# Shaping a minibinder against a Notoacmeibacter metal-binding protein

The target is a metal-binding protein from Notoacmeibacter, or possibly one domain of it: MSNDPSINADREGTLLLCRLCWEESGAVVDRWKKRAAKSGIQVQMVDCMAACDHGPSGALAAPGAWTYLLGHLKEADGDALFWGATALARSKDGLLPWDYRPARYRKIIRGRIPPIAAGQ

The starting design is a 69-residue minibinder: MKSREERAAEAFKRILKKIKEGKIGKSAKEEQEDMIAGVFEDEDGDIYYLTIDKKDKNKVLHFFKISRQ

Predicted starting complex, target first:
């Protein structure tokens, strides 16, 4: 059996949301947390410590994968975000796949962060 | 109350100081079209995601702190 599917299936995508950017959007965050619970996605609030002109901010992360920094997020982005968190977690190369990638990502990806080598 | 820009600059200086003191354990970075993007794990296990402007390395574009569980 090449590659242990149960190990790959245990990789969970995480939608990271800037606590300050989403402070006034509790209903959206609650809705996304409920969706995440049904989809096997984690939603985590994080502290954004940068002067970011491209809010509302977030990120996609998964174990061993690149972390994609996102900006200009809207409530309507839920489908794209949940697709992205899942696709990133399932990717073999740790990159957000180009195949079937929602076009919205052209406007919201602000950068990507490499995984830490050997200790991801 | 300090602004986001002031907090980001202070956090950035703190990370630079930790690097100079050898207190950053694991890290990775990548030079991209408009920015240099990096991840740093400090001695306490906290993870920092940082991007800086490629043309002005004093300008922090993104800085997230994630505490290790």
């Amino acid at each position: 059996m090449s590659n242990d599917p149960s190990i790959n299936a245990d990789r969970e995508g995480t939608l990271l949301l800037c606590r300050l950017c989403w402070e006034e959007s509790g209903a959206v965050v609650d809705r996304w947390k409920k969706r995440a619970a049904k989809s096997g996605i984690q939603v985590q609030m994080v502290d954004c410590m940068a002067a970011c002109d491209h809010g509302p901010s977030g990120a996609l992360a998964a174990p061993g994968a690149w972390t994609y920094l996102l900006g200009h997020l809207k409530e309507a982005d839920g489908d794209a975000l949940f697709w992205g968190a899942t696709a990133l977690a399932r990717s073999k190369d740790g990159l957000l796949p180009w195949d079937y990638r929602p076009a919205r990502y052209r406007k919201i990806i602000r950068g990507r962060i490499p995984p830490i080598a050997a200790g991801q | 109350m300090k602004s986001r820009e002031e907090r980001a600059a202070e956090a950035f200086k703190r990370i630079l100081k930790k690097i100079k003191e050898g207190k950053i354990g694991k890290s990775a970075k990548e030079e991209q079209e408009d920015m240099i993007a990096g991840v740093f794990e400090d001695e306490d296990g906290d993870i920092y995601y940082l991007t800086i402007d490629k043309k002005d390395k004093n300008k922090v574009l993104h800085f997230f702190k994630i505490s290790r569980q």

The site on the target combines strand residues such as Leu16, Val46, Leu69 and Ile113 with loops running from Asp47 to Ala51 and from Pro114 to Ile116. The binder meets it with its first helix and a four-stranded sheet. Every swap is made in the binder, starting from the best design so far.

All structures and effects on binding here come from a computer model's assessment, not from measurement.

## 1. What does E30I do on the first strand?

The binder's Glu30 rests against the target's Trp66 and Pro114. Replacing it with isoleucine is predicted to weaken binding, and the model no longer places the binder reliably. A greasy residue looks reasonable beside two rings, but glutamate may suit this spot by offering its carbon stem while keeping a charged tip in water.

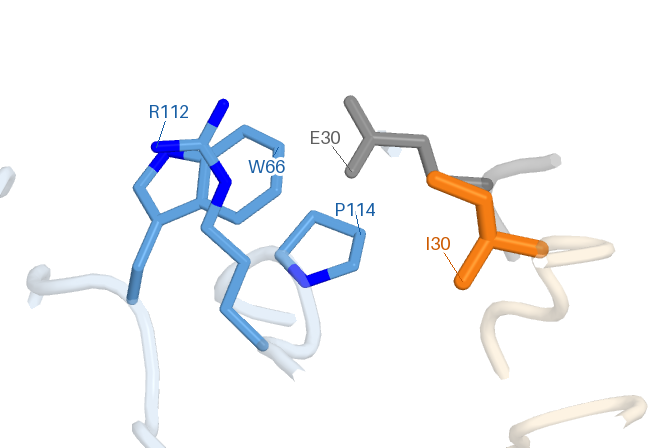
E30I beside the target's Trp66, Arg112 and Pro114, with the old side chain gray, the new one orange and target residues blue. Each close-up shows one of several predicted models, with close polar atoms joined by dashes; the text follows the consensus of the predictions, so the two can differ.

## 2. How do E5Q and Q32S fare together?

Glu5, in the first helix, touches the target's Ala51, while Gln32 hydrogen-bonds to the backbone of the target's Arg112. The pair comes out behind in the prediction, with no dependable pose. Serine may be too short to make that bond, though either swap could be responsible.

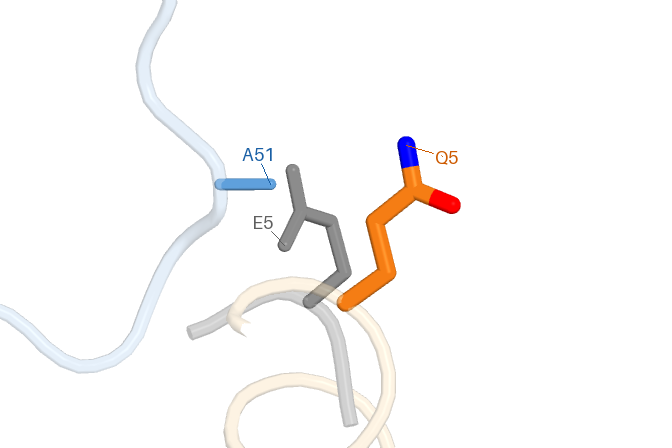
E5Q near the target's Ala51, with the variant laid onto the earlier pose.

## 3. What happens with T51Q on the third strand?

Thr51 only grazes the target's Leu69 and Ile113. With glutamine there, the design is far less likely to bind, by the model, and its placement becomes uncertain. A long polar side chain probably fits poorly against these hydrophobic residues, and threonine is also the better strand former.

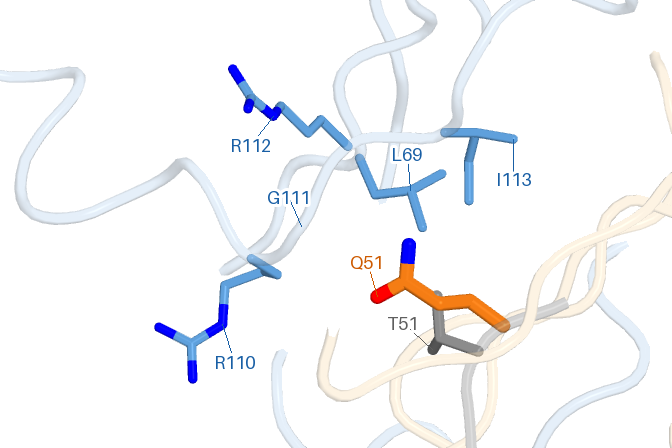
T51Q near the target's Leu69 and Arg110 through Ile113, with the variant laid onto the earlier pose.

## 4. What comes of combining E30Y, Y49F and I52V?

Glu30 lies on the target's Trp66 and Pro114. Tyr49 hydrogen-bonds to the target's Thr67 and presses against it and Ile113, while Ile52 has no consistent target contact. Predicted binding is much weaker, and no trustworthy pose emerges. Extra bulk at position 30 and the missing hydroxyl at 49 are both suspects.

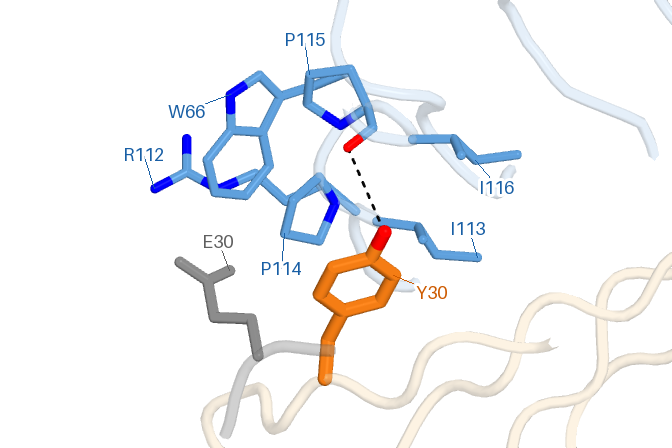
E30Y beside the target's Trp66 and Arg112 through Ile116.

## 5. How does the interface take E30F, L61R and F63W?

Alongside Glu30's contacts with the target's Trp66 and Pro114, Leu61 brushes its Ala50 and Ala51. Phe63 leans on the target's Met49 and Ala50 and joins them through backbone hydrogen bonds. This design falls far behind in the prediction, without a clear pose. All three side chains grow, so crowding is plausible, but its source cannot be singled out.

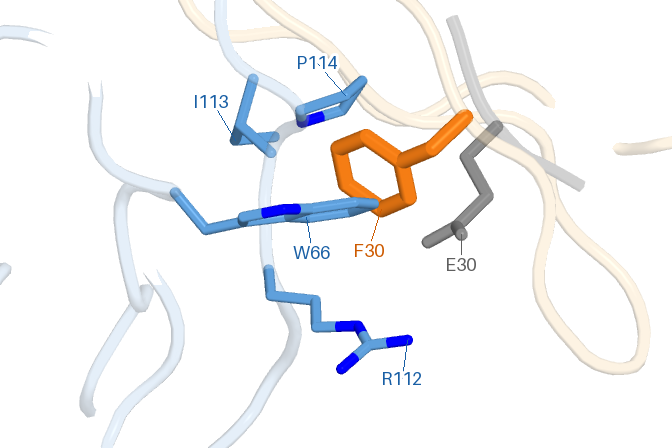
E30F near the target's Trp66, Arg112, Ile113 and Pro114, with the variant laid onto the earlier pose.

## 6. Where do E5Q, A11G and A28K lead?

Glu5, Ala11 and Ala28 touch the target's Ala51, Met49 and Pro114, respectively. The swaps are predicted to weaken binding sharply, leaving the binder's position unresolved. Glycine may loosen the helix, or lysine may be too large for the space beside the proline.

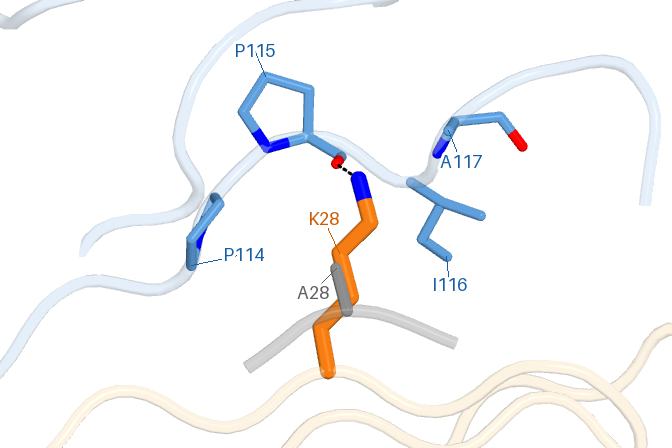
A28K beside the target's Pro114 through Ala117.

## 7. What does F63V do on the fourth strand?

Phe63 meets the target's Met49 and Ala50 with both packing and backbone hydrogen bonds. Valine makes the design much less likely to bind, by the model, which finds no convincing arrangement. Valine can make the same backbone bonds, so the ring itself probably matters, either by covering Met49 or by supporting the binder's fold.

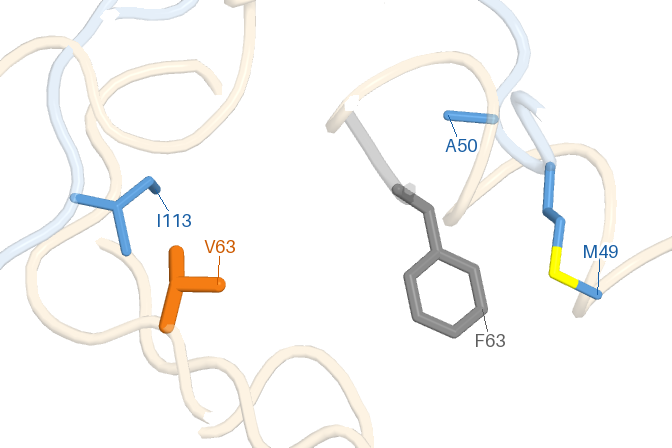
F63V near the target's Met49, Ala50 and Ile113, with the variant laid onto the earlier pose.

## 8. And H62F, one position earlier?

His62 sits against the target's Leu69. Phenylalanine is predicted to strengthen binding, and this becomes the best design so far.

Phe62 keeps Leu69 and also reaches the target's Ala51 and Arg110. Elsewhere, the binder's Phe64 picks up the target's Gly58, while Ala11 loses Met49. The larger, nonpolar ring probably fills this patch better, lying against leucine, alanine and the carbon stem of arginine.

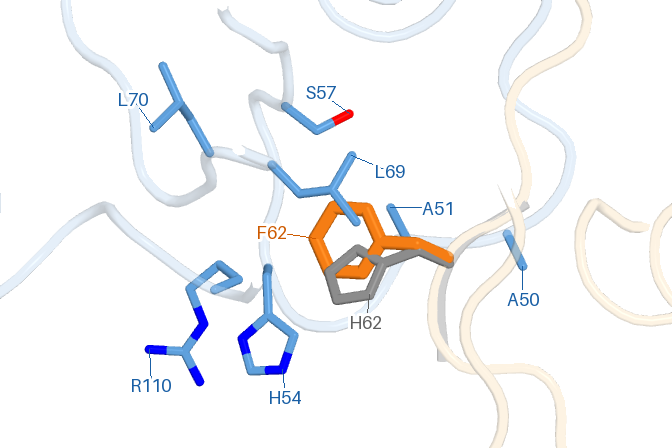
H62F among the target's Ala51, Leu69, Arg110 and their neighbors.

## 9. What is the effect of K29I, Q32L and F62H?

Lys29 skims the target's Pro114, Gln32 bonds to its Arg112 backbone, and Phe62 contacts its Ala51, Leu69 and Arg110. Predicted binding is far weaker, and the pose becomes unreliable. Histidine undoes the previous gain and leucine cannot make the glutamine's hydrogen bond, so this says little about position 29.

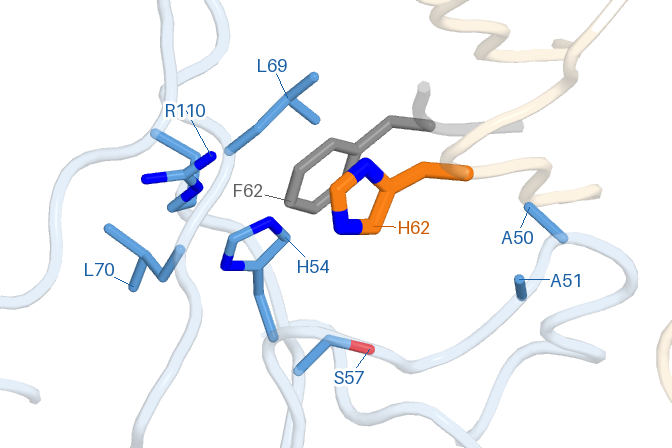
F62H among the target's Ala51, Leu69, Arg110 and their neighbors.

## 10. How do R7Y, Y49N and F63Y play out?

Arg7 lightly touches the target's Leu20, Cys48 and Met49. Tyr49 engages the target's Thr67 and Ile113, and Phe63 packs and pairs backbones with its Met49. The design comes out well behind in the prediction, with no settled placement. New polar groups at 49 and 63 may be costly to bury, though R7Y could also contribute.

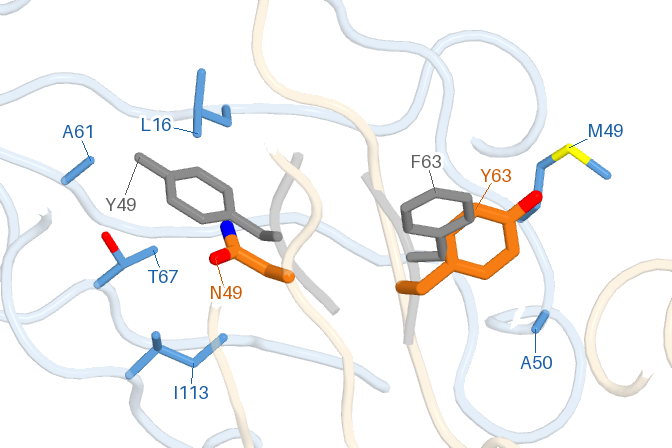
F63Y and Y49N near the target's Leu16, Met49, Thr67 and Ile113.

## 11. What does Y49V do alone?

Tyr49 hydrogen-bonds to the target's Thr67 and lies against both it and Ile113. Valine is predicted to weaken binding.

Val49 retains only Ile113, and the binder shifts. New contacts appear, including a salt bridge from its Lys59 to the target's Asp53, but its Ala8, Ala28 and Met35 lose the target's Ala50, Pro114 and Gly111. The rearranged interface apparently gives up more than it gains.

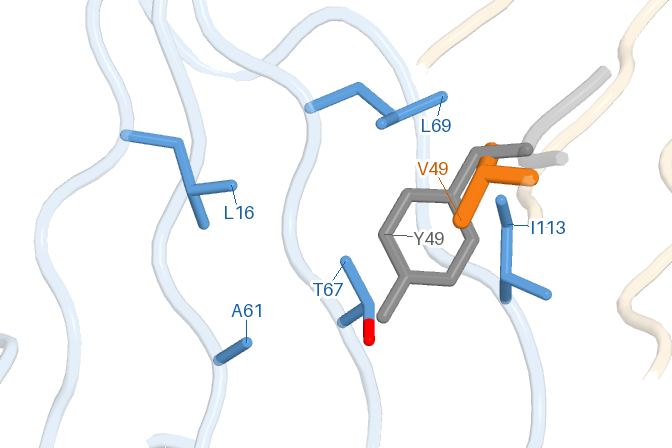
Y49V near the target's Leu16, Ala61, Thr67, Leu69 and Ile113.

## 12. What about Y49A alongside A8G?

Ala8 rests on the target's Ala50, and Tyr49 again starts out on Thr67 and Ile113. Predicted binding is essentially unchanged, and the swaps are not kept.

Gly8 hardly reaches Ala50, and Ala49 touches only Ile113. Other contacts reshuffle, with the binder's Ile47 gaining the target's Ile116 and Phe63 losing Met49. The bond to Thr67 therefore seems dispensable, although the contacts do not explain why this pair fares better than valine alone.

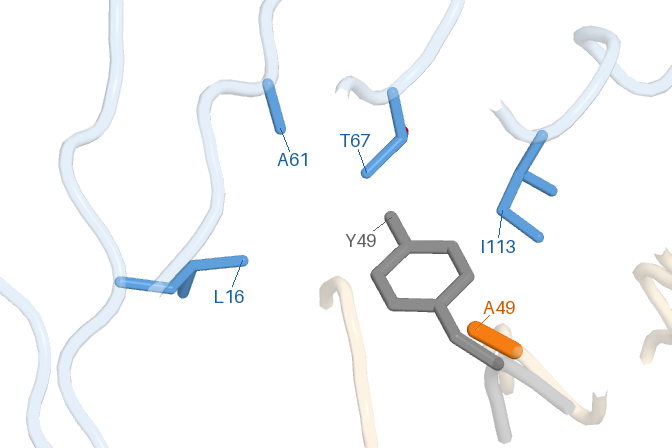
Y49A near the target's Leu16, Ala61, Thr67 and Ile113.

## 13. What does K29V change?

Lys29 makes only glancing contact with the target's Pro114. With valine, the design is more likely to bind, by the model, and takes over as the best design so far.

Val29 is just as peripheral, but the binder's Thr51 now settles against the target's Ile113. Valine favors strands, so the benefit may come indirectly from a steadier sheet.

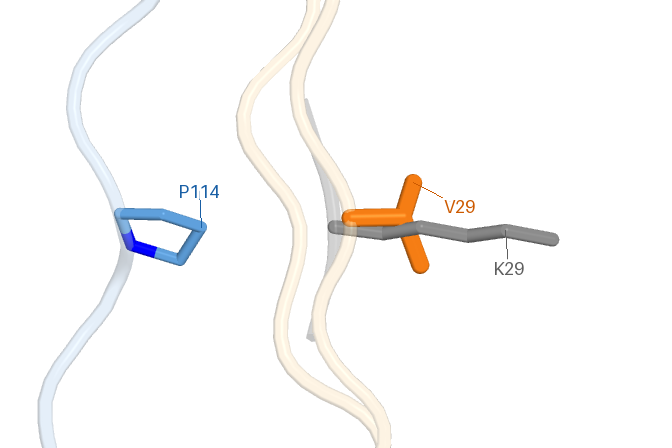
K29V near the target's Pro114.

## 14. How does A28I fare next door?

Ala28 nestles against the target's Pro114 and Ile116. Isoleucine comes out behind in the prediction. It touches the same residues, so the contact partners offer no explanation. Together with the earlier lysine design, the result suggests limited room here.

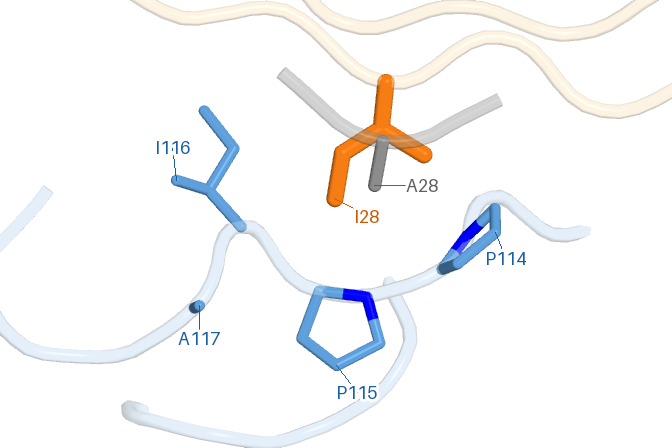
A28I beside the target's Pro114 through Ala117.

## 15. What do R4P and A8N do in the first helix?

In the best design so far, Arg4 forms a salt bridge with the target's Asp53, and Ala8 just brushes its Met49 and Ala50. Predicted binding is much stronger, and both swaps carry forward.

Pro4 lies against the target's Asp47, while Asn8 touches Cys48 and hydrogen-bonds to its backbone. The binder's Arg7 gains a salt bridge with Asp47, Glu5 meets the target's Leu20, and Phe62 takes over packing against Met49 from Phe63. Proline is well tolerated at the start of a helix, and asparagine suits an exposed loop backbone. Together they seem to reseat the helix, though neither can be credited alone.

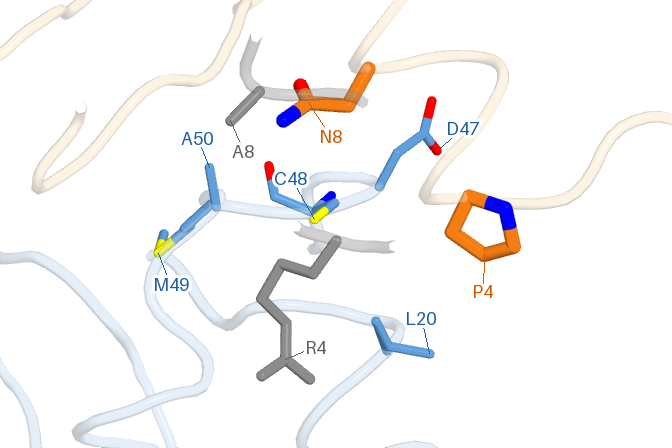
R4P and A8N near the target's Leu20 and Asp47 through Ala50, with the old binder laid onto the new pose.

## 16. What happens with I47T?

The binder's Ile47, on the third strand, has no lasting contact with the target. Threonine leaves the prediction about level and is not adopted. It makes no steady contact either, and its similar branched shape probably serves the strand equally well.

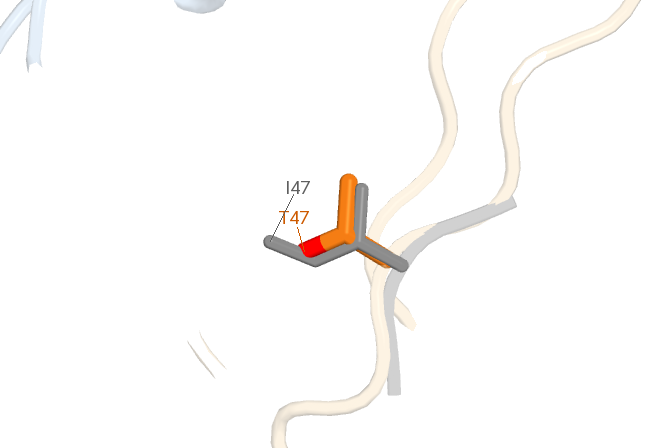
I47T, with no target residue close enough to be drawn.

## 17. How do E30D and I52V work as a pair?

Glu30 still lies on the target's Trp66 and Pro114, and Ile52 stays clear of the interface. The pair is predicted to weaken binding. Asp30 keeps the same partners, and Val52 has no regular ones. Aspartate's shorter stem may cover the rings less well, or valine may leave a gap within the binder.

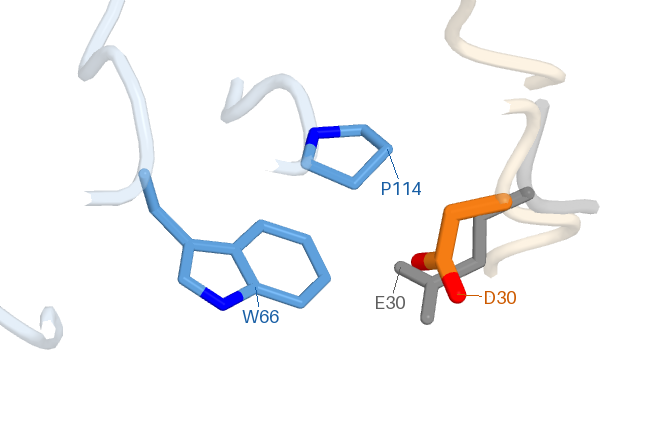
E30D beside the target's Trp66 and Pro114.

## 18. What follows from E5K, G38A and I66V?

Glu5 touches the target's Leu20, Gly38 grazes its Ile113, and Ile66 sits on its Leu16 and Val46. This design comes out ahead in the prediction and becomes the best design so far.

Lys5 only skims Leu20 and Cys48, Ala38 still grazes Ile113, and Val66 keeps just Leu16, which the binder's Phe64 loses. The thinner contacts do not explain the gain. Replacing glycine may stiffen the second strand, but no swap is tested separately.

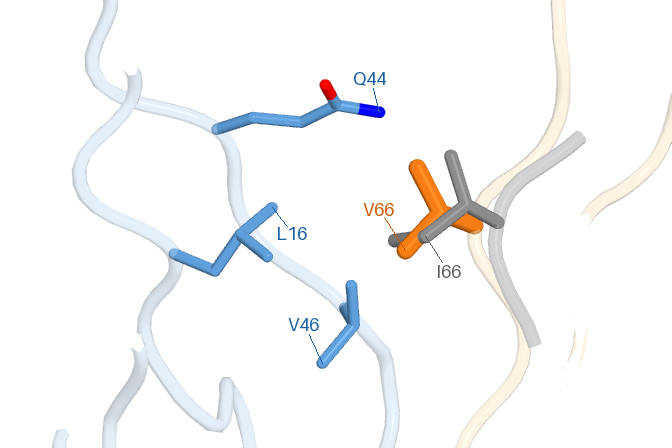
I66V near the target's Leu16, Gln44 and Val46.

## 19. What does E41M do on the second strand?

Glu41 barely reaches the target's Ile116. Methionine makes no real difference to predicted binding and is not kept. It does pack against Ile116, but the binder's Lys26, Ala28 and Val39 already cover that residue, perhaps leaving little to gain.

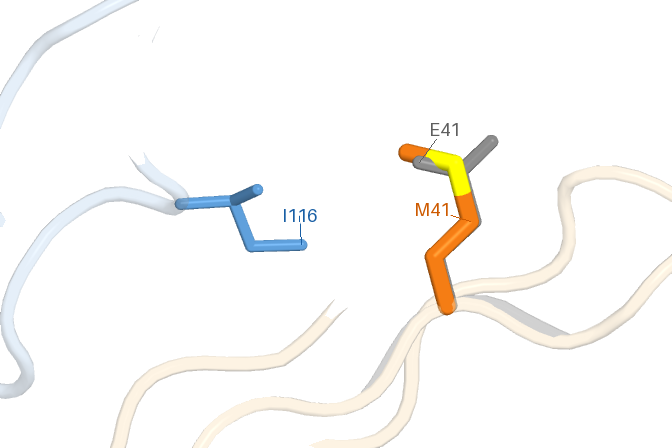
E41M beside the target's Ile116.

## What does this target want from a binder?

The overall best is design 18, which carries R4P, E5K, A8N, K29V, G38A, H62F and I66V. Its predicted binding is far stronger than the starting design's, and the model is confident in its interface.

Its sequence is: MKSPKERNAEAFKRILKKIKEGKIGKSAVEEQEDMIAAVFEDEDGDIYYLTIDKKDKNKVLFFFKVSRQ

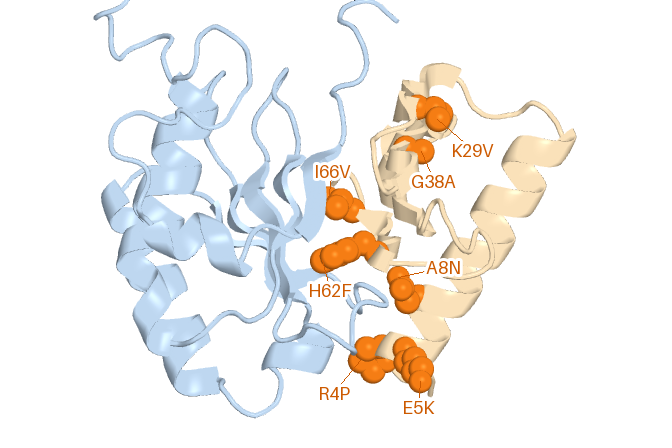
The final complex, with the target pale blue, the binder pale orange and side chains that differ from the start shown as orange spheres.

The predictions favor a nonpolar fourth strand. Phe62 covers the target's Met49, Ala51, Leu69 and Arg110, Phe64 covers Val46, Met49 and Leu69, and Val66 meets Leu16. Phe63 pairs backbones with Met49, and every design that replaces it falls far behind.

Around the target's Ile113 through Ile116, the model favors compact residues such as the binder's Ala28, Ala37, Val39 and Thr51, with strand-friendly valine at 29. Tyr49 adds packing on the target's Thr67 and Ile113, though it is not strictly required. Glutamate is the best residue tried at 30, against the target's Trp66 and Pro114, and Gln32 supplies a hydrogen bond to its Arg112 backbone.

In the helix, the favored combination is Pro4 with Asn8, which lie against the target's Asp47 and Cys48 while Arg7 forms a salt bridge with Asp47.

The predictions argue against bulk at 28, a hydrophobic replacement at 30, valine at 49 or 63, and a long polar side chain at 51. They also show no reward for simply adding contact at the edge, as methionine does at 41.